Substitutions in a minibinder against an SMP-30/gluconolactonase/LRE family protein

The target is an SMP-30/gluconolactonase/LRE family protein from Chloroflexota, or possibly one domain of it.

Target sequence: MDELEHVLAVQDELGEGPVWDAAGQVLYWVDIERGLIHQFHPSSGAHRVMKVGKKVGSLALRESGGMVLATEAGFAFWNEGEQGLRFIGDPEAHKPHTRFNDGAADRLGRFWAGTMGDSYSNHLYRLDPDLSIHVMESGIDISNGIGWSPDNRVMYYTDSSPGIIYAYDFDLESGEISNRRVWVERSGRPGVPDGLTVDCEGFVWSACWDGWCVERYDPQGKLERTIQMPVPRPTSVMFGGPDLNVLYITSARTGLSEAVLSQSPLSGDLFCLQPGVKGLPEPRFAG

Starting binder, 92 residues: SAVSEEELRRQLLELVGGTKDPEARAEAQREGLINLQHRLFLLEFLKRSKHPKTQAHYKAYLRMSPEEQIGFVLAIVAEIIAAAEARVRARR

Predicted complex (target, then binder):
Amino acid sequence: MDELEHVLAVQDELGEGPVWDAAGQVLYWVDIERGLIHQFHPSSGAHRVMKVGKKVGSLALRESGGMVLATEAGFAFWNEGEQGLRFIGDPEAHKPHTRFNDGAADRLGRFWAGTMGDSYSNHLYRLDPDLSIHVMESGIDISNGIGWSPDNRVMYYTDSSPGIIYAYDFDLESGEISNRRVWVERSGRPGVPDGLTVDCEGFVWSACWDGWCVERYDPQGKLERTIQMPVPRPTSVMFGGPDLNVLYITSARTGLSEAVLSQSPLSGDLFCLQPGVKGLPEPRFAG
Amino acid sequence: SAVSEEELRRQLLELVGGTKDPEARAEAQREGLINLQHRLFLLEFLKRSKHPKTQAHYKAYLRMSPEEQIGFVLAIVAEIIAAAEARVRARR
Repeated sequence: MDELEHVLAVQDELGEGPVWDAAGQVLYWVDIERGLIHQFHPSSGAHRVMKVGKKVGSLALRESGGMVLATEAGFAFWNEGEQGLRFIGDPEAHKPHTRFNDGAADRLGRFWAGTMGDSYSNHLYRLDPDLSIHVMESGIDISNGIGWSPDNRVMYYTDSSPGIIYAYDFDLESGEISNRRVWVERSGRPGVPDGLTVDCEGFVWSACWDGWCVERYDPQGKLERTIQMPVPRPTSVMFGGPDLNVLYITSARTGLSEAVLSQSPLSGDLFCLQPGVKGLPEPRFAG
Repeated sequence: SAVSEEELRRQLLELVGGTKDPEARAEAQREGLINLQHRLFLLEFLKRSKHPKTQAHYKAYLRMSPEEQIGFVLAIVAEIIAAAEARVRARR
């Protein structure tokens, strides 16, 4: 099966940050604008929603249980039903207009997330297992999709408004990045790159906000495949399923006029397809 | 029954053809044809889906008259034309 499917009619304002929990066989994602975390078990169809009470841009599961979140009030731990949010730190507490956006855990358990809201003055941060917070990149307009090649030698990172996916040399042991280069520039194509994930062949899948598509790029940044979407604002992608062979796709309603929403009534819903390639296991935060 | 893709394309080109500035008209045509492809993909997606909520959207579309279907498919063409005109003005 390789055709796009409509999975859940959740009508998220801003569905984002999907994470597959292989141990639990559960897909998590957020509705950033509503401050929600979705939990979906595809085998049973069970779906429920957790109310966080703050905008959550992204999440990673913790090795010790629960989640780490990148929220509008900084990094925080979340463990449903016991403690609510337990804040770690907000490196941008003095900036009234910024919030965290997309993020992901690397394969040695560091949590990376970047900010938006301060026109070309936003940052990418790395939260280490000892809970220290490090500025890894600056001068970003809208921090978005981030991921790592299967051999952990390349980090891919999206600044959405200029339409760029960067590549960096990545040193897994130290968590350091270097040699930033423009890897993909979407000039002349509608929409901007949003969330991304890397498959087991080292190809990058990038959701295109206002592009009505998800794109697949080879390791050299060459467009290999385009998946048409029935909604204007696909937002992010994540491999899941028992064999990691199902690509889940989140989407958004936010910012669309009533006219556009009536033409794209599935906006904000969850989709999937089996694209004929497998993803990689999603790492957990080590702290 | 559904209005044909050929008729929808003809109706789109008629709407865009009313655009006075030739540069804006060319941009609106290109963008309008892209939007039409997204709309046709949506309709095909709705038609083939096994999900009940998705099928309800397609059934609602089929209950429309041909005129209503054309209006639904082409509902944002006026916005496409206006955006193209604005971009041309900004470049001059």

The target's site brings together Glu3 to Ala9, Trp212, Gln228 to Pro230, much of Ser257 to Leu266, and Phe271. All structures and binding outcomes here are computed predictions, with no measurements behind them.

Every substitution is in the binder. Each variant is made from, and compared with, the baseline, meaning the best design so far.

1. Q: Would Phe41 to Leu hurt how this binder sticks to the target?
A: Yes, it's predicted to hurt badly. Phe41, on helix 2, rests against the target's Gln228, Met229 and Pro230. With leucine, no reliable bound arrangement emerges, suggesting that a smaller aliphatic group cannot replace the flat ring.

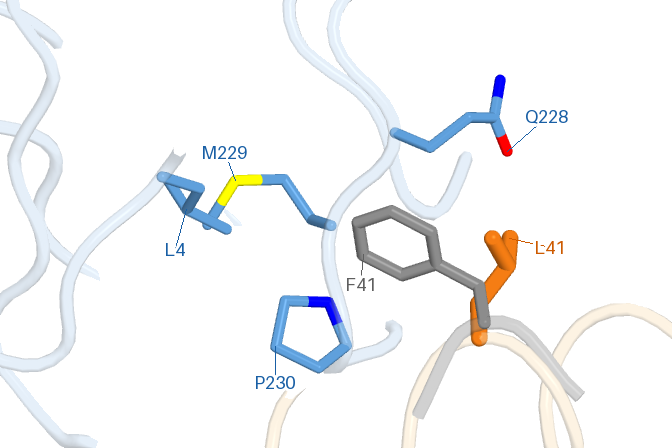
Phe41 to Leu, with the old side chain gray, the new one orange, and target residues including Gln228, Met229 and Pro230 blue. Here and below, any dashes link polar atoms that lie close in one sampled model; the description keeps to bonds found in a majority of the models.

2. Q: Suppose Lys53 to Leu were introduced. What would happen to binding?
A: Little change is predicted, and the baseline stays. Lys53, on helix 3, has no consistent partner, and leucine only grazes the target's His6 and Ala9, probably burying too little surface to matter.

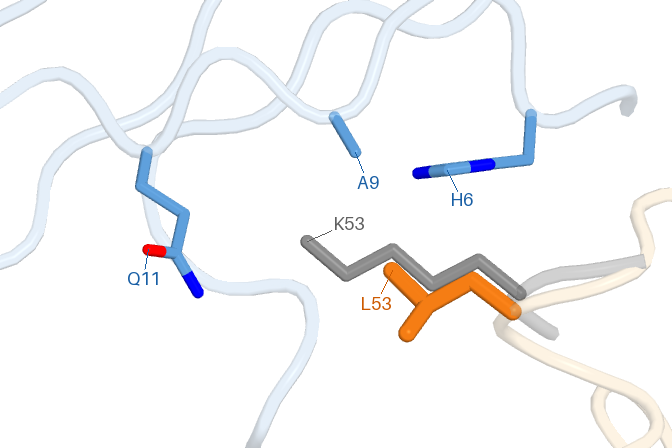
Lys53 to Leu, with target residues His6, Ala9 and Gln11.

3. Q: Is the Phe41 to Ile variant a stronger binder?
A: No, it's predicted to be far weaker. The binder cannot be placed with confidence. Isoleucine is hydrophobic, but its branched shape presumably cannot cover the target's Gln228 to Pro230 as the ring does.

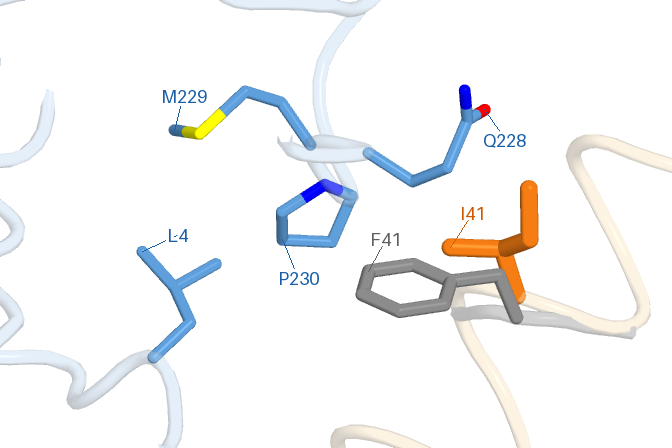
Phe41 to Ile, with target residues Gln228, Met229 and Pro230.

4. Q: What impact do Phe45 to Leu and Glu79 to Lys together have on binding strength?
A: Predicted strength decreases sharply. Phe45, on helix 2, nestles among the target's Leu4, Glu5, His6, Pro230, Leu266 and Phe271, while Glu79, on helix 4, only brushes its Ser257, Ala259 and Val260. The variant has no dependable placement. Losing the ring is a plausible cause, but the charge reversal may contribute.

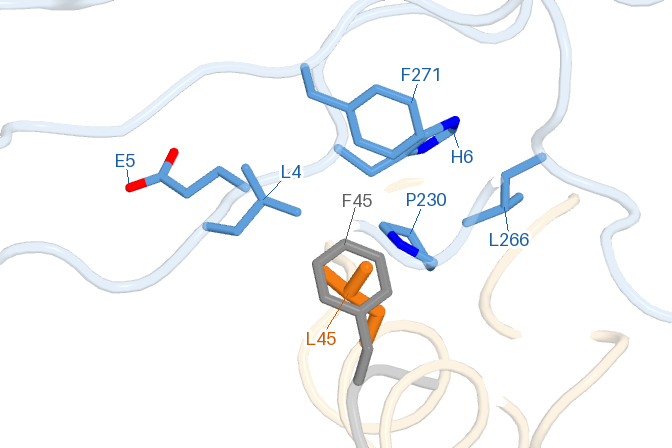
Phe45 to Leu, with target residues Leu4, His6, Pro230 and Phe271.

5. Q: Would you expect Phe45 to Tyr to help this binder engage the target?
A: No, it's expected to hinder engagement. Tyrosine hydrogen-bonds to the backbone of target Leu4 and His6, and binder Arg39 gains a hydrogen bond to target Gln263. However, packing against the target's Glu5, His6 and Phe271 is lost. Accommodating the hydroxyl seems to cost more than the new bonds repay.

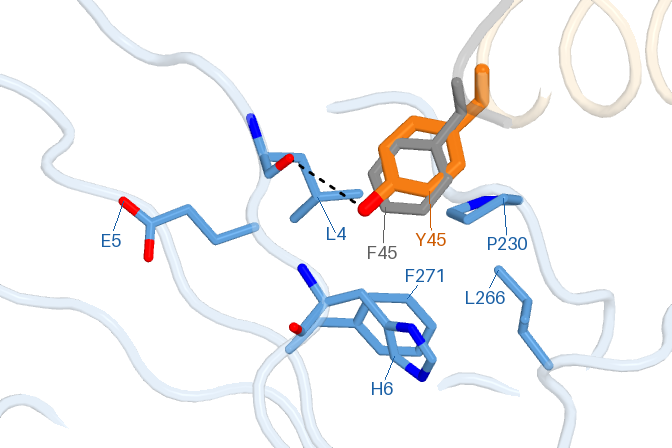
Phe45 to Tyr, with target residues Leu4, Glu5, His6 and Phe271.

6. Q: Would Leu46 to Met with Thr54 to Ile hurt binding?
A: Yes, the pair is predicted to hurt. Position 46, on helix 2, shifts from target Leu266 to Pro265, which binder His57 stops touching. On helix 3, Ile54 lies against target His6 but lacks the hydroxyl for threonine's hydrogen bond to it. Either substitution could be responsible.

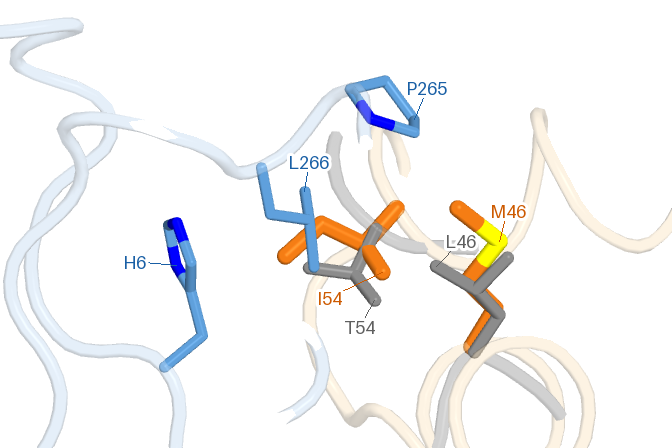
Leu46 to Met and Thr54 to Ile, with target residues His6, Pro265 and Leu266.

7. Q: Suppose Leu42 to Met were introduced. What would happen to binding?
A: The prediction shows hardly any change, so leucine stays. Both side chains reach from helix 2 to target Pro230, and their similar size and hydrophobicity may make them interchangeable here.

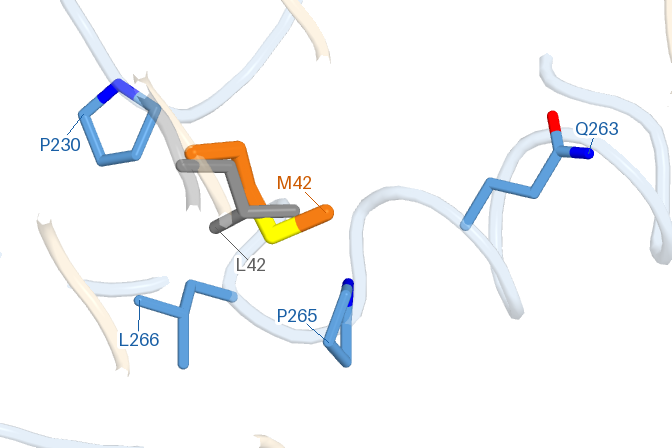
Leu42 to Met, with target residues Pro230, Gln263 and Leu266.

8. Q: Is the Phe41 to Val variant a stronger binder?
A: No, its computed binding is much weaker, and no convincing complex forms. Valine is smaller still than leucine or isoleucine, and probably leaves the target's Gln228 to Pro230 uncovered.

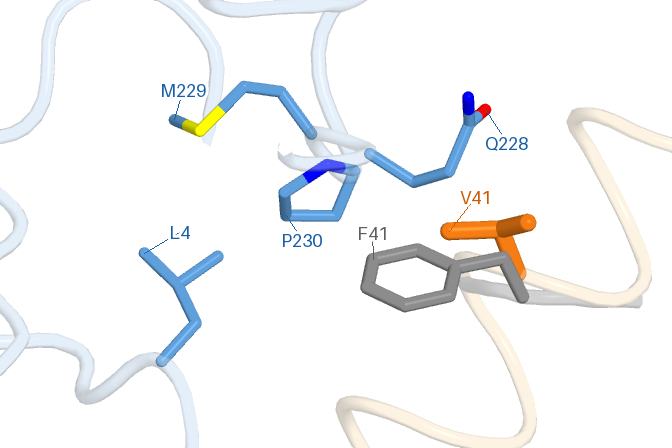
Phe41 to Val, with target residues Gln228, Met229 and Pro230.

9. Q: How does Phe41 to Arg affect binding strength?
A: Modelled strength falls steeply, and the binder's position becomes uncertain. Arginine is long, but also flexible and charged. Taken with the aliphatic variants, this suggests that the surface around target Pro230 prefers a flat, nonpolar partner.

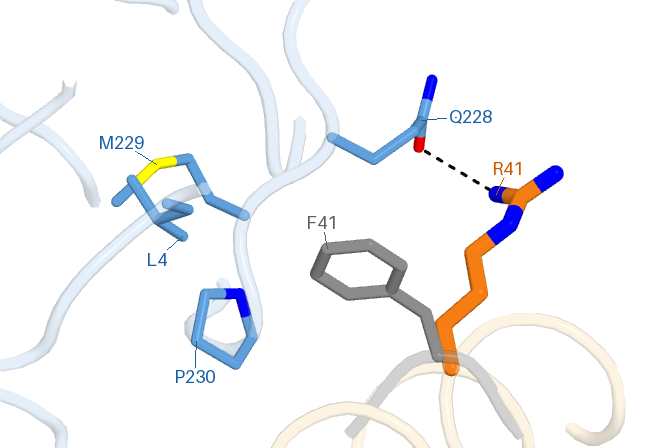
Phe41 to Arg, with target residues Gln228, Met229 and Pro230.

10. Q: Would you expect His38 to Phe with Lys53 to Met to help engagement?
A: No, they're predicted to hinder it severely, leaving no trustworthy pose. In the baseline, His38 on helix 2 leans on target Trp212, while Lys53 has no stable contact. That makes position 38 the likelier cause, though the pair cannot establish it.

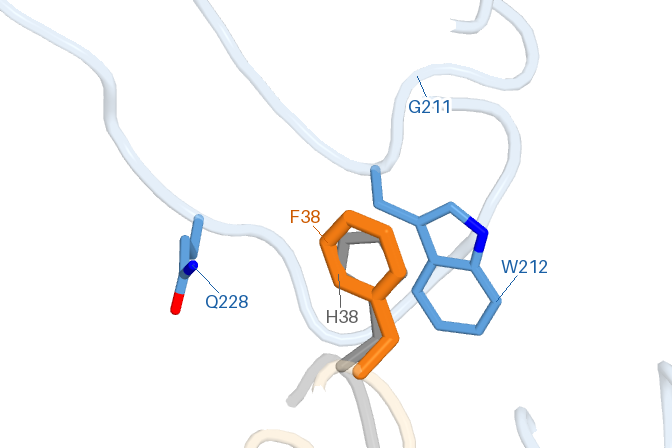
His38 to Phe, with target residues Gly211, Trp212 and Gln228.

11. Q: Would Leu42 to Ile with Ile76 to Val hurt how this binder sticks?
A: No, they're actually predicted to help, and both enter the baseline. Ile42 keeps target Pro230 and adds Trp212 and Ser264. On helix 4, position 76 moves from target Gln263 to Ala259 and Val260. Binder Phe72 now meets target Ser262, while binder Arg39 reaches target Trp212 and switches its hydrogen bond from Gln263's backbone to its side chain. The two helices may fit more snugly, but neither substitution can be credited alone.

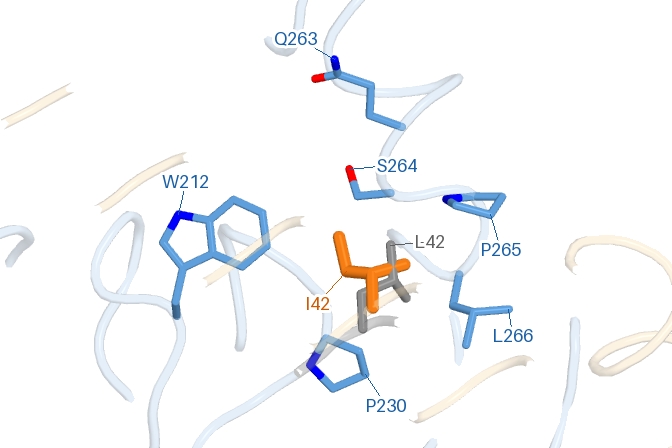
Leu42 to Ile, with target residues Trp212, Pro230 and Ser264.

12. Q: Suppose His38 to Val were introduced. What would happen to binding?
A: It's expected to weaken greatly, with no clear binding mode left. Valine probably cannot reproduce histidine's contact with target Trp212. Since the variant containing Phe38 also fares poorly, histidine's size or polarity may matter as well as its ring.

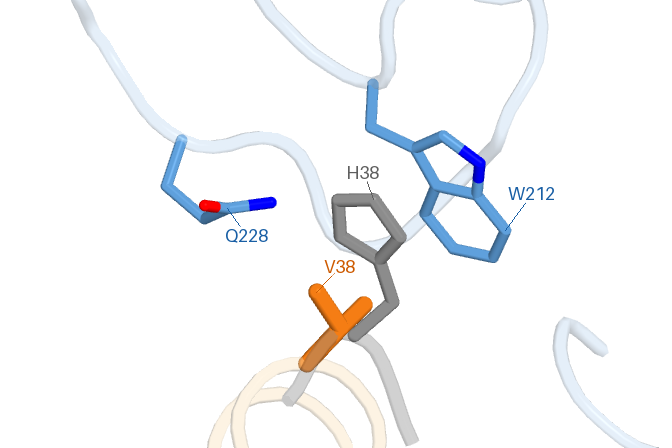
His38 to Val, with target residues Trp212 and Gln228.

13. Q: Is the variant with Phe45 to Trp and Glu79 to Lys a stronger binder?
A: No, it's predicted to be far weaker and cannot be reliably positioned. Tryptophan may overcrowd the space among target Leu4, Pro230 and Phe271. Glu79 only skims target Ser257 and Ala259, but this pair does not separate the two effects.

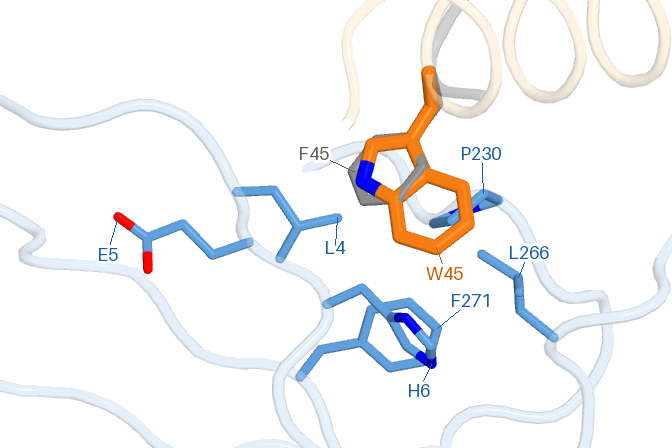
Phe45 to Trp, with the variant laid onto the earlier design's pose beside target Leu4, Pro230 and Phe271.

14. Q: What impact does Phe45 to Trp alone have on binding strength?
A: Computed strength drops sharply, again without a credible complex. Tryptophan therefore does the damage even without Lys79. The target pocket lined by Leu4, Pro230, Leu266 and Phe271 appears closely matched to phenylalanine.

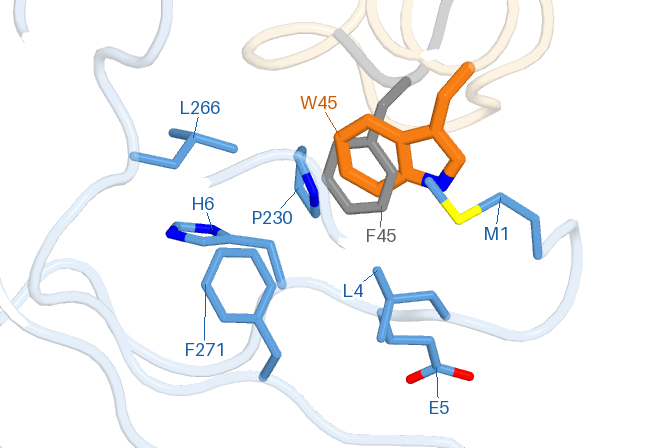
Phe45 to Trp, with target residues Leu4, Pro230, Leu266 and Phe271.

15. Q: Would you expect Thr54 to Ser to help this binder engage the target?
A: Yes, it's expected to help, and Ser54 joins the baseline. Serine keeps the hydrogen bond to target His6 while giving up threonine's packing against His6 and Leu266. Binder Lys53 now touches target Ala9, and binder Arg39 regains its bond to the backbone of target Gln263. Removing a methyl group may let helix 3 settle more comfortably.

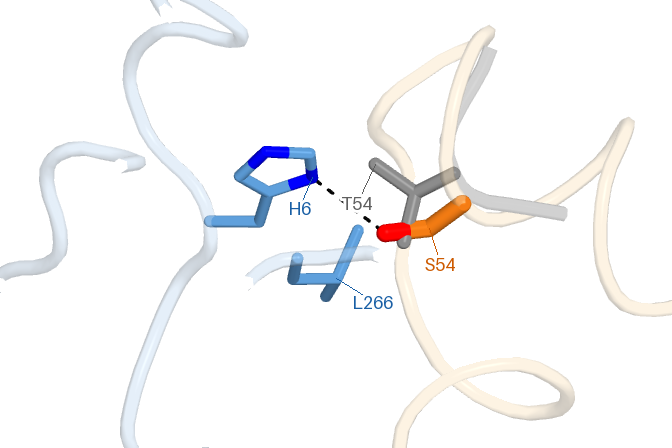
Thr54 to Ser, with target residues His6 and Leu266.

16. Q: Would Arg39 to His hurt how this binder sticks?
A: No, it's predicted to help greatly, and His39 is carried forward. Arg39, on helix 2, lies against target Gln263 and hydrogen-bonds to its backbone, whereas histidine scarcely reaches it. Binder Ile42 gains contact with Gln263, and binder Val73 loses its backbone hydrogen bond to it. These contacts do not explain so large a gain.

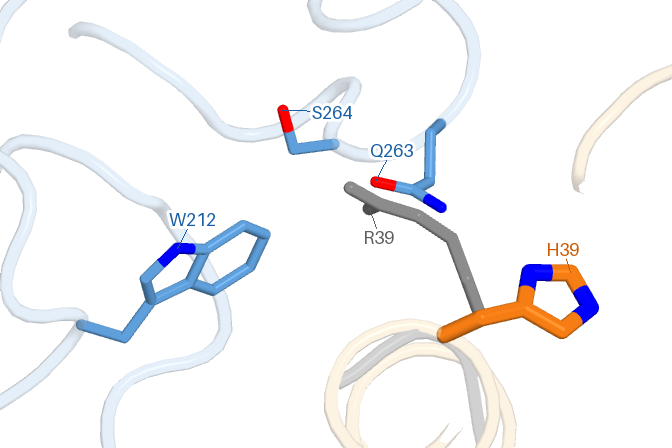
Arg39 to His, with target residues Trp212, Gln263 and Ser264.

17. Q: Suppose Phe45 to Asp and Leu46 to Val were introduced. What would happen to binding?
A: It's predicted to weaken drastically, so the baseline stands. The binder adopts a different pose. Asp45 sits outside phenylalanine's pocket, hydrogen-bonding to target Ser257 and touching Val260. Position 46 leaves target Leu266 and only glances off Asp210 and Arg233. A carboxylate probably suits the largely nonpolar pocket poorly, though valine may share the blame.

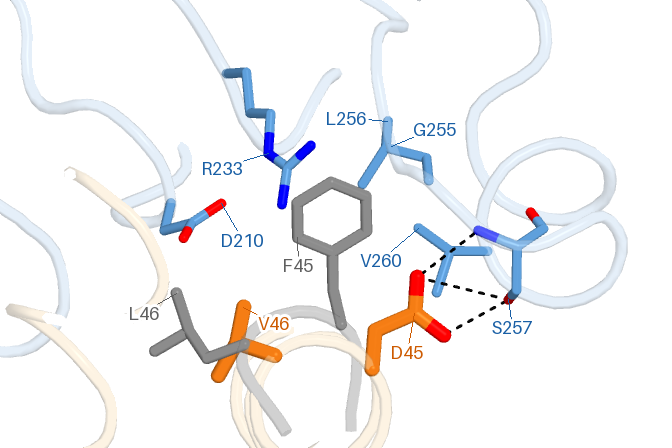
Phe45 to Asp and Leu46 to Val, with the old binder laid onto the new pose beside target Asp210, Arg233, Ser257 and Val260.

The best design overall carries Arg39 to His, Leu42 to Ile, Thr54 to Ser and Ile76 to Val. It is predicted to bind far better than the start, with a confidently modelled interface.

Final sequence: SAVSEEELRRQLLELVGGTKDPEARAEAQREGLINLQHHLFILEFLKRSKHPKSQAHYKAYLRMSPEEQIGFVLAVVAEIIAAAEARVRARR

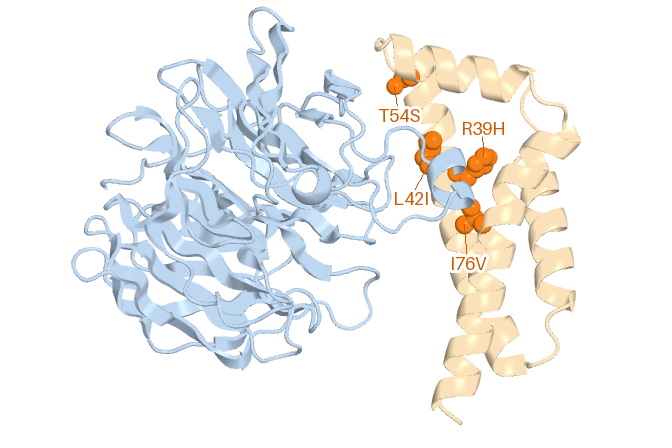
The whole final complex, with the target pale blue, the binder pale orange and side chains that differ from the start as orange spheres.

The predictions favor a binder anchored by three rings on helix 2: Phe41 against target Gln228 to Pro230, Phe45 in the pocket around target Leu4, Leu266 and Phe271, and His38 against target Trp212. Around these, they favor the branched hydrophobic pair Ile42 and Val76, a small hydroxyl side chain at 54 to bond with target His6, and histidine over arginine at 39. Leucine at 53 makes little difference.

They disfavor aliphatic residues or arginine at 41, tyrosine or tryptophan at 45, and valine at 38. Leucine or aspartate at 45, phenylalanine at 38, isoleucine at 54 and replacements for Leu46 also look risky, although each appears only alongside another substitution.